# Designing a minibinder for a DUF2147 protein

The target is a DUF2147 domain-containing protein, possibly represented here by just one domain. Its binding site combines strands and loops.

Target sequence: MKKYLFLCLLAAHPVQSFASDQLNGTVWKTIDDETNQPRALVRFNEDKNGALSATIEKILVPSEANKCTKCEGAYQNKSLVGLTIVKNLKSSGENKYTNGSILDPKTGKTYSFNAALSPDGKKLSGRGYIGISALGRSQTWYKVK

Starting binder, a helical chain of 63 residues: SDELYEYIDYLFKSEEDKRIFKKYLRKQLKKLGDDEKDVLKYFKKHPEIVFEAFEMYRNSSFQ

Predicted starting complex, target first:
Amino acid sequence: MKKYLFLCLLAAHPVQSFASDQLNGTVWKTIDDETNQPRALVRFNEDKNGALSATIEKILVPSEANKCTKCEGAYQNKSLVGLTIVKNLKSSGENKYTNGSILDPKTGKTYSFNAALSPDGKKLSGRGYIGISALGRSQTWYKVK
Amino acid sequence: SDELYEYIDYLFKSEEDKRIFKKYLRKQLKKLGDDEKDVLKYFKKHPEIVFEAFEMYRNSSFQ
């Protein structure tokens, strides 16, 4: 009798003390800040350490813009779909995210990346930069789902 | 003070590049509210990053 009750308790897994980040699993439309046209749909994923990445799920621009001609390694001249452009983004409280990187598929260059989520959760203000944040550019991404 | 922009004049050879970068930088500082003295200190420590950022600004598609 007691042995079977003890076995039922062995299925207790460690419970993480925190919920998943609100970006996890969300999809965002990226906007070209010069043309004001949609460029891509990207999905955020949270890893086991709470770091967020964003991967291109769909390209919304003409087909010649759909390849990473300047990327290095396995993505060189590959379709941009499946390319992870944001890495290592960390929540820093108050809807802010820091410590990330962003890949520009046009140039193959990677920049530091911070972001801020709007209070209603529907806009993400991202800033890619080199060195200090003043040496950067900003975009607003819009939540799709 | 004007010390930050005088340093930009020192760093760049082209009058067009000076004009473009100063205009860009004024917009960024107004947007972010960074202290110009702290920015100048960083530029003096990392002049190579200033040139890289300028090229990035001119060529980046994630703008």
């Amino acid at each position: 009798m007691k042995k079977y009750l003890f076995l039922c308790l062995l299925a207790a897994h460690p419970v993480q003390s925190f919920a998943s980040d609100q970006l996890n699993g969300t999809v965002w439309k990226t906007i070209d800040d010069e043309t004001n046209q949609p460029r891509a749909l990207v999905r955020f994923n949270e890893d086991k350490n709470g770091a967020l990445s964003a991967t291109i799920e769909k390209i919304l621009v003409p087909s010649e813009a759909n390849k990473c001609t300047k990327c290095e390694g396995a993505y060189q001249n590959k379709s941009l779909v499946g390319l992870t452009i944001v890495k290592n983004l960390k929540s820093s409280g108050e809807n802010k995210y820091t410590n990330g990187s962003i890949l520009d598929p046009k140039t193959g260059k990677t920049y530091s990346f911070n972001a801020a989520l709007s209070p209603d959760g529907k806009k993400l203000s991202g800033r890619g930069y080199i060195g200090i944040s003043a040496l950067g550019r900003s975009q607003t991404w819009y939540k799709v789902k | 003070s004007d010390e930050l922009y005088e340093y930009i004049d020192y760093l760049f050879k082209s009058e067009e590049d000076k004009r473009i970068f100063k205009k860009y930088l004024r917009k960024q500082l107004k947007k972010l509210g960074d202290d110009e003295k702290d920015v100048l200190k960083y530029f003096k420590k990392h002049p190579e990053i200033v040139f890289e950022a300028f090229e990035m600004y001119r060529n980046s598609s994630f703008q």

The binder's helices 2, 3 and 4 gather around the target's largely nonpolar Ile130–Leu135 loop, near target Arg127. All structures and effects on binding described here come from computation, and none has been tested experimentally.

## L25M

What does methionine do in helix 2? The variant ranks higher and becomes the working design. Binder Leu25 has no steady partner, whereas Met25 rests against target Leu135 as binder Phe21 loosens its contact there. A longer, flexible side chain plausibly reaches the loop more easily.

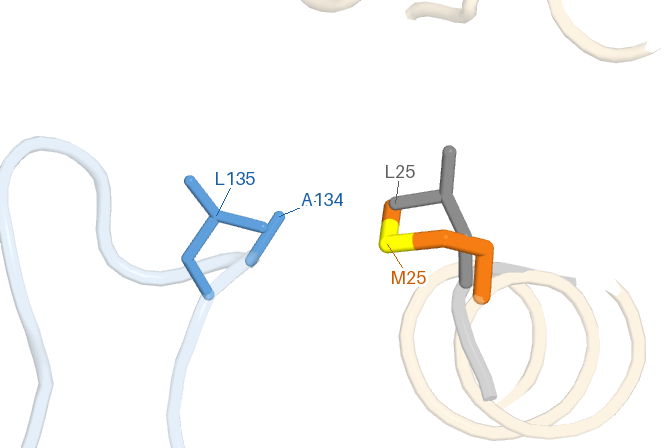
L25M near target Ala134 and Leu135, with the old side chain gray, the new orange and target residues blue. Each close-up shows one of several predicted models, with close polar atoms joined by dashes; the text follows the consensus of the predictions, so the two can differ.

## Y24D/I49E/V50L/Q63N

How do these changes to helices 2 and 4 and the tail fare? Predicted binding is far weaker, so the working design stays. Beforehand, binder Tyr24 hydrogen-bonds to the target's Gly136 backbone and binder Ile49 meets target Ile130; afterward, no reliable placement emerges. Acids may suit this nonpolar area poorly, but no substitution is isolated.

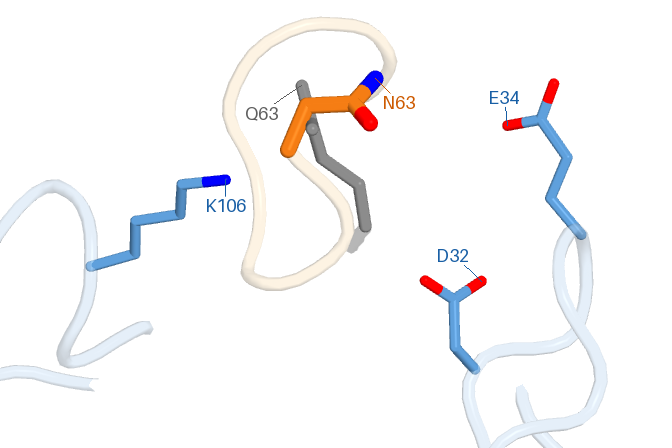
Q63N near target Asp32, Glu34 and Lys106.

## F21E/L29E/Y42I/A53S

What about a set spanning helices 2 to 4? It ranks far lower and is dropped. Binder Tyr42 ordinarily covers target Gly131 and Ile132, and binder Ala53 meets target Leu135. This variant cannot be positioned confidently, perhaps because it sheds too much nonpolar surface.

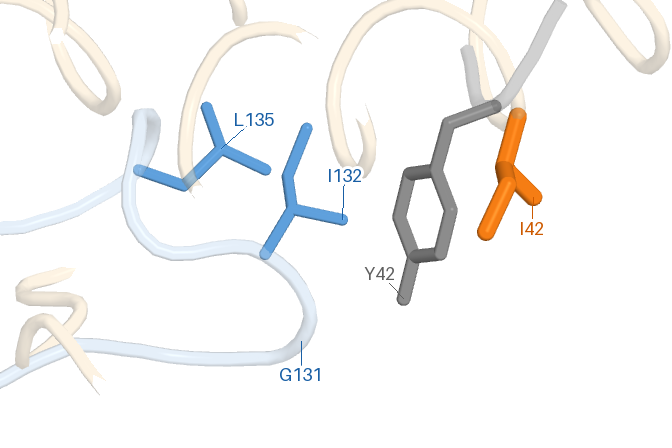
Y42I overlaid on the earlier pose, near target Gly131, Ile132 and Leu135.

## F21K/Y24I/A53I/N59E

And these substitutions in helices 2 and 4? They give a poorer predicted binder and are discarded. Binder Ile53 adds contact with target Ile130, and binder Glu59 with target Thr107. However, the binder shifts, losing hydrogen bonds to target Gly136 and Arg127. Extra bulk at position 53 may contribute.

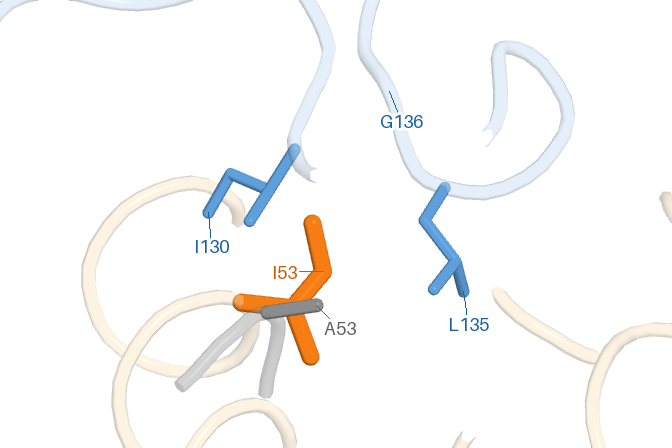
A53I near target Ile130, Leu135 and Gly136.

## Q63F

What if the tail ends in phenylalanine? The predicted effect is positive, and Q63F is kept. Binder Gln63 only grazes target Glu34, while Phe63 lies against target Ile85 and Pro105, probably burying nonpolar surface. The backbone of binder Tyr57 also gains a hydrogen bond to target Arg137.

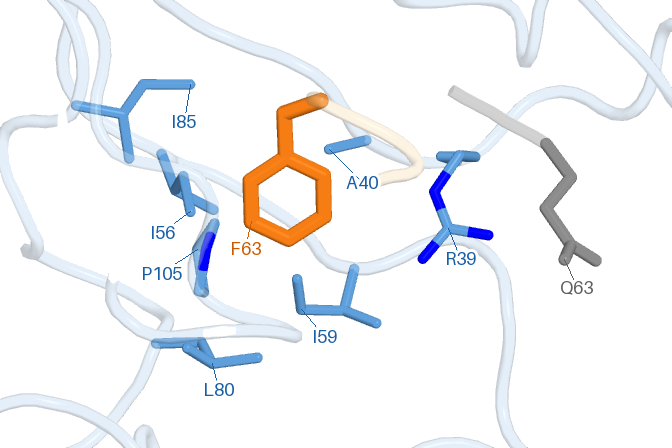
Q63F, with the old binder overlaid on the new pose, near target Ile85 and Pro105.

## S61R

Does arginine in the tail matter? The rank is about the same, so binder Ser61 stays. Arginine keeps the backbone bonds to target Asp104 and Gln139, trading a hydrogen bond to target Arg39 for a salt bridge with target Asp32. Repulsion from target Arg137 may offset that gain.

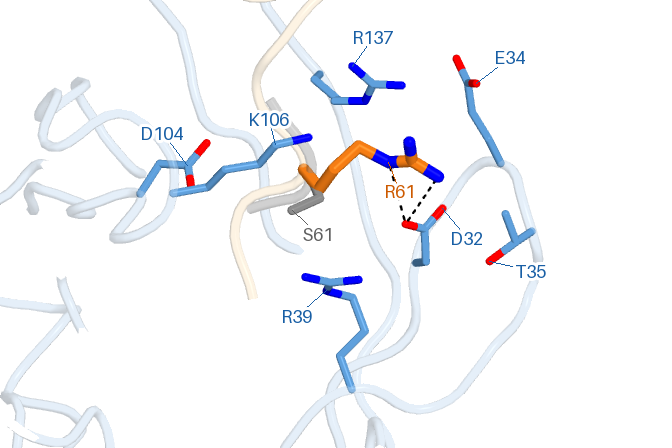
S61R near target Asp32, Arg39, Asp104 and Arg137.

## Y24P/F43N/F62W/F63Y

What happens when helices 2 and 3 change along with the tail? The variant is less likely to bind, by the model, and is set aside. The tail's rings find new partners, but binder Pro24 loses the bond to target Gly136, and binder Asn43 scarcely reaches target Leu135. Proline may also distort its helix.

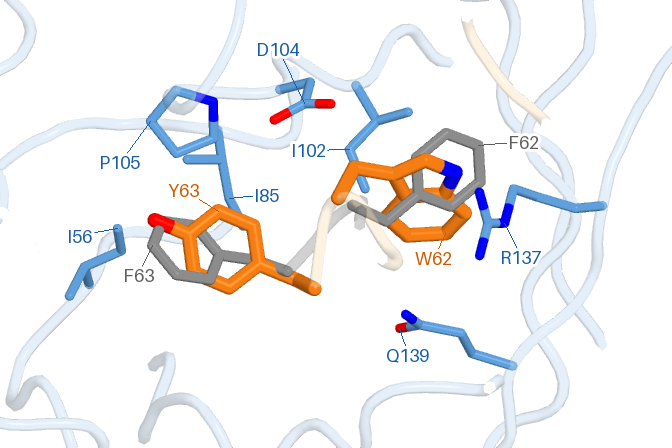
F63Y and F62W near target Ile56, Ile102, Pro105 and Arg137.

## E6K

Does reversing a charge in helix 1 register? Predicted binding is essentially unchanged, and binder Glu6 stays. Neither side chain steadily contacts the target, which probably explains the indifference.

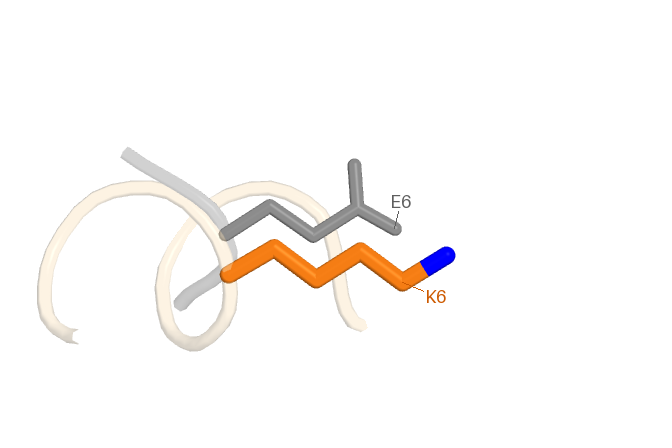
E6K, with no target residue close enough to draw.

## E52R/Y57E/S60A/F63H

How does this set in helix 4 and the tail compare? It ranks lower and is dropped. Binder Glu57 forms a salt bridge with target Arg137, but binder Ala60 loses serine's hydrogen bonds to that arginine, and binder His63 gives up the packing against target Ile85 and Pro105. The losses apparently outweigh the new pair.

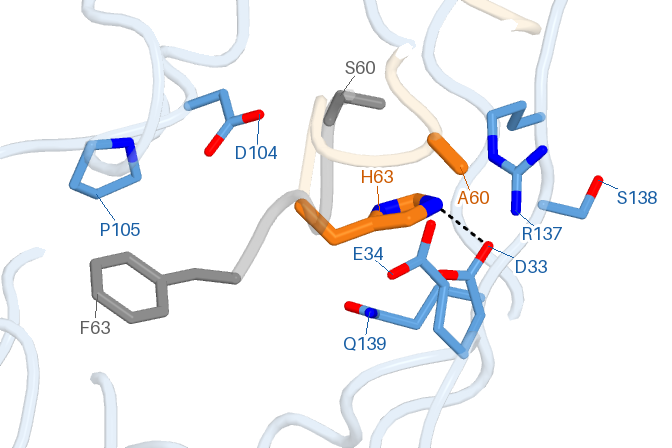
F63H and S60A near target Asp104, Pro105 and Arg137.

## K31E/L32I/D34V/R58M

What follows from changing helix 2, the next loop and helix 4? This better predicted binder becomes the working design. Binder Lys31 sits near the like-charged target Arg127; Glu31 forms a salt bridge instead. Binder Ile32 also leans on that arginine, while binder Val34 and Met58 make little or no contact. Turning repulsion into attraction is a plausible cause, though it is not tested alone.

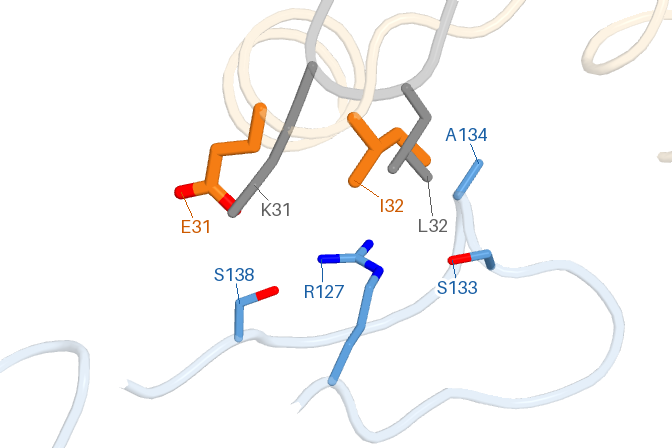
L32I and K31E near target Arg127, Ser133 and Ala134.

## Y57W

What does a larger ring do in helix 4? The rank holds level, so binder Tyr57 stays. Where tyrosine only brushes the target, tryptophan covers target Leu135, Gly136 and Arg137. It bonds to the Gly136 backbone as binder Tyr24 lets go, possibly an even exchange.

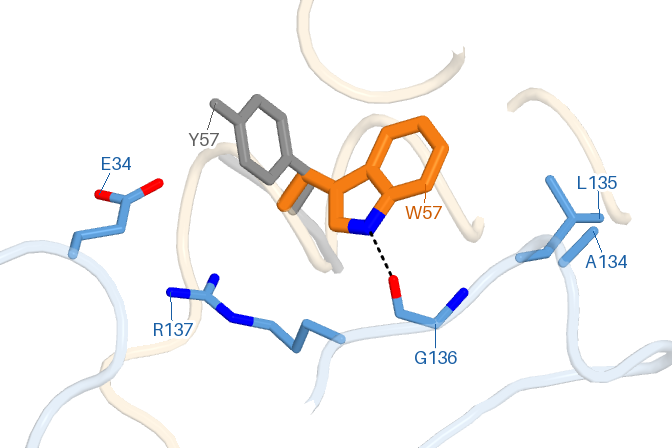
Y57W near target Leu135, Gly136 and Arg137.

## F63Y

And a hydroxyl on the terminal ring? The predicted effect is neutral, and binder Phe63 remains. Tyrosine leaves target Ile85 but keeps target Pro105 and hydrogen-bonds to target Arg39 and Glu64. Either ring seems to serve.

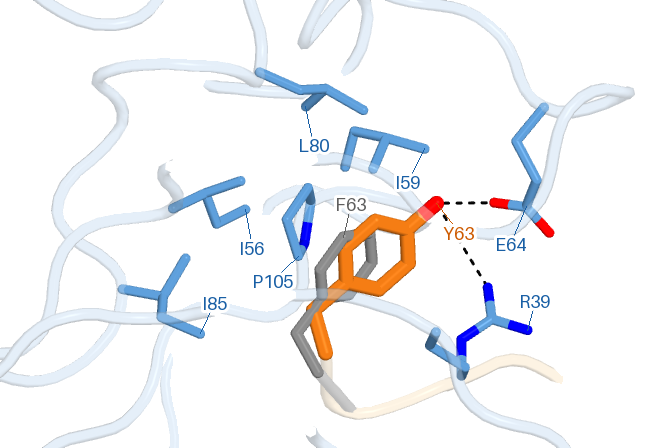
F63Y near target Arg39, Glu64, Ile85 and Pro105.

## K27Y/E52M/N59Q/S61D

Where does this mix of helix and tail substitutions land? Predicted binding is weaker, and none is kept. Binder Asp61 gains a salt bridge with target Lys106, but approaches the like-charged target Glu34 and loses its backbone bond to target Gln139. Contacts at the other substituted positions change little, making Asp61 a plausible but unproven cause.

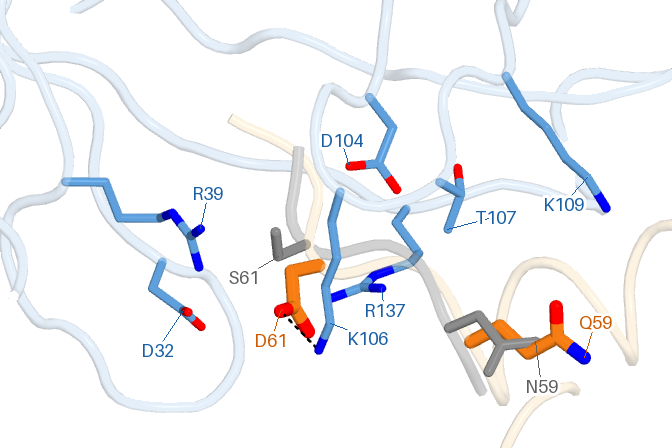
S61D and N59Q near target Asp104, Lys106 and Thr107.

## I49F

Does a ring differ from a branched side chain here in helix 4? The two rank about equally, and binder Ile49 stays. Both rest on target Ile130, so the extra size appears to add little.

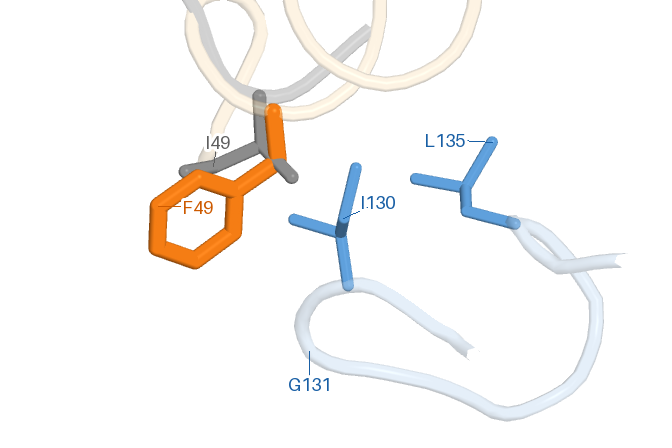
I49F near target Ile130, Gly131 and Leu135.

## Y24H

What about histidine in helix 2? Predicted binding hardly moves, and binder Tyr24 is retained. Histidine loses the hydrogen bond to the target's Gly136 backbone, but binder Gln28 supplies one. Satisfying that backbone may matter more than which residue does it.

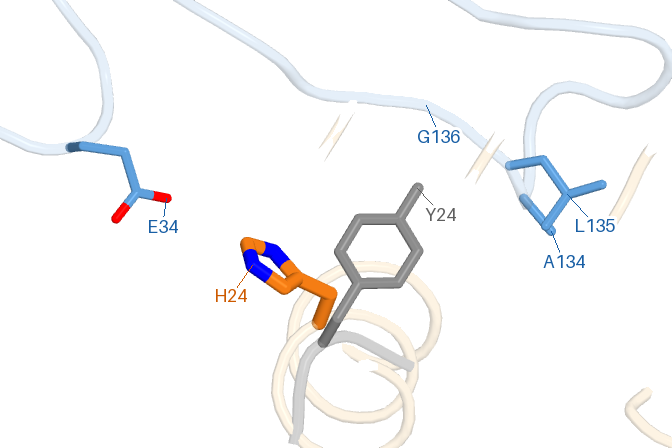
Y24H near target Glu34 and Gly136.

## E6K/I32L/M58K/F63Q

How do these substitutions, scattered along the chain, add up? The predicted effect is negative, so the working design stands. Binder Gln63 meets target Arg39 but abandons target Ile85, Pro105 and Trp141, and neighboring tail contacts loosen. Contacts at the other substituted positions are unchanged, suggesting, as the lone Q63F does, that the ring matters.

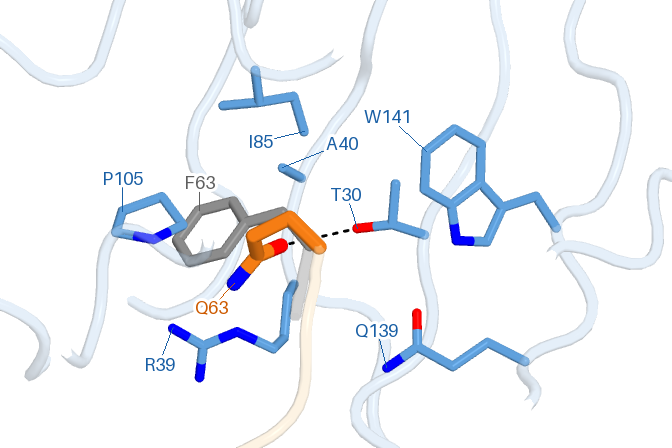
F63Q near target Arg39, Ile85, Pro105 and Trp141.

## S61Y

What does another aromatic residue bring to the tail? The variant ranks much the same, and binder Ser61 stays. Tyrosine adds packing against target Arg39 and Lys106 while preserving the backbone bonds to target Asp104 and Gln139, which may be this position's main contribution.

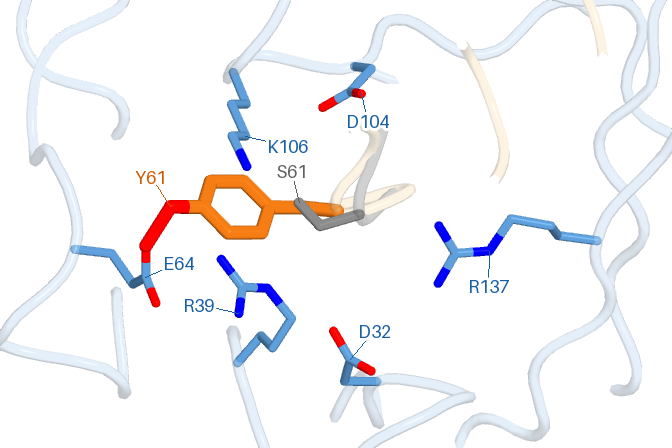
S61Y near target Arg39, Asp104 and Lys106.

## Y57V

And a smaller side chain in helix 4? The variant is about as likely to bind, by the model, and is not adopted. Binder Tyr57 only skims target Glu34 and Arg137, and valine has no steady partner, so presumably little is lost.

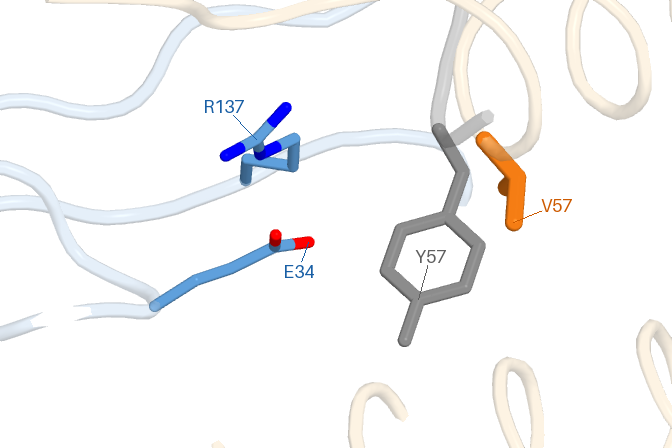
Y57V near target Glu34 and Arg137.

## What the target wants

The best design carries L25M/K31E/L32I/D34V/R58M/Q63F. It ranks far higher than the start, with a confidently predicted interface.

Final sequence: SDELYEYIDYLFKSEEDKRIFKKYMRKQLKEIGVDEKDVLKYFKKHPEIVFEAFEMYMNSSFF

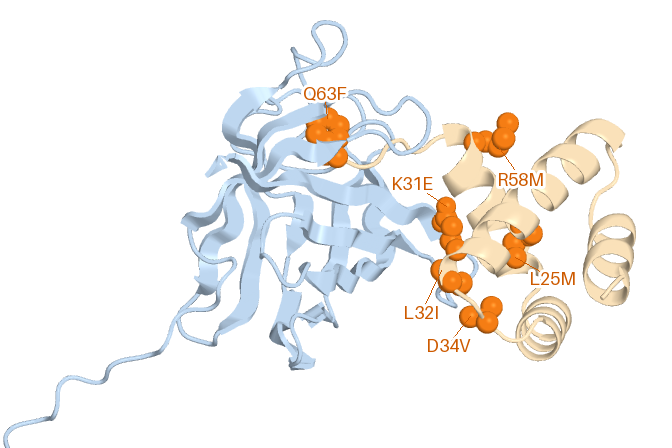
The final complex, with the target pale blue, the binder pale orange and substituted side chains as orange spheres.

The predictions favor a nonpolar cradle for the target's Ile130–Leu135 loop, formed by binder Met25, Val39, Tyr42, Phe43, Ile49 and a small Ala53. Beside target Arg127, they favor binder Gln28, an acidic Glu31 and a nonpolar Ile32, though the last two are supported only as part of a group. The target's Gly136 backbone appears to want a hydrogen-bond partner, here binder Tyr24.

In the binder's tail, the favored pattern is Ser60 bonding to target Arg137, the backbone at 61 bonding to target Asp104 and Gln139, an aromatic Phe62, and phenylalanine or tyrosine at 63 against target Pro105. Binder positions 6 and 57 tolerate the single changes tried.

The predictions disfavor glutamine at binder position 63 and, on the less certain evidence of combined substitutions, polar or charged replacements in the cradle. Added contacts or salt bridges do not by themselves ensure stronger predicted binding, especially when existing interactions are lost.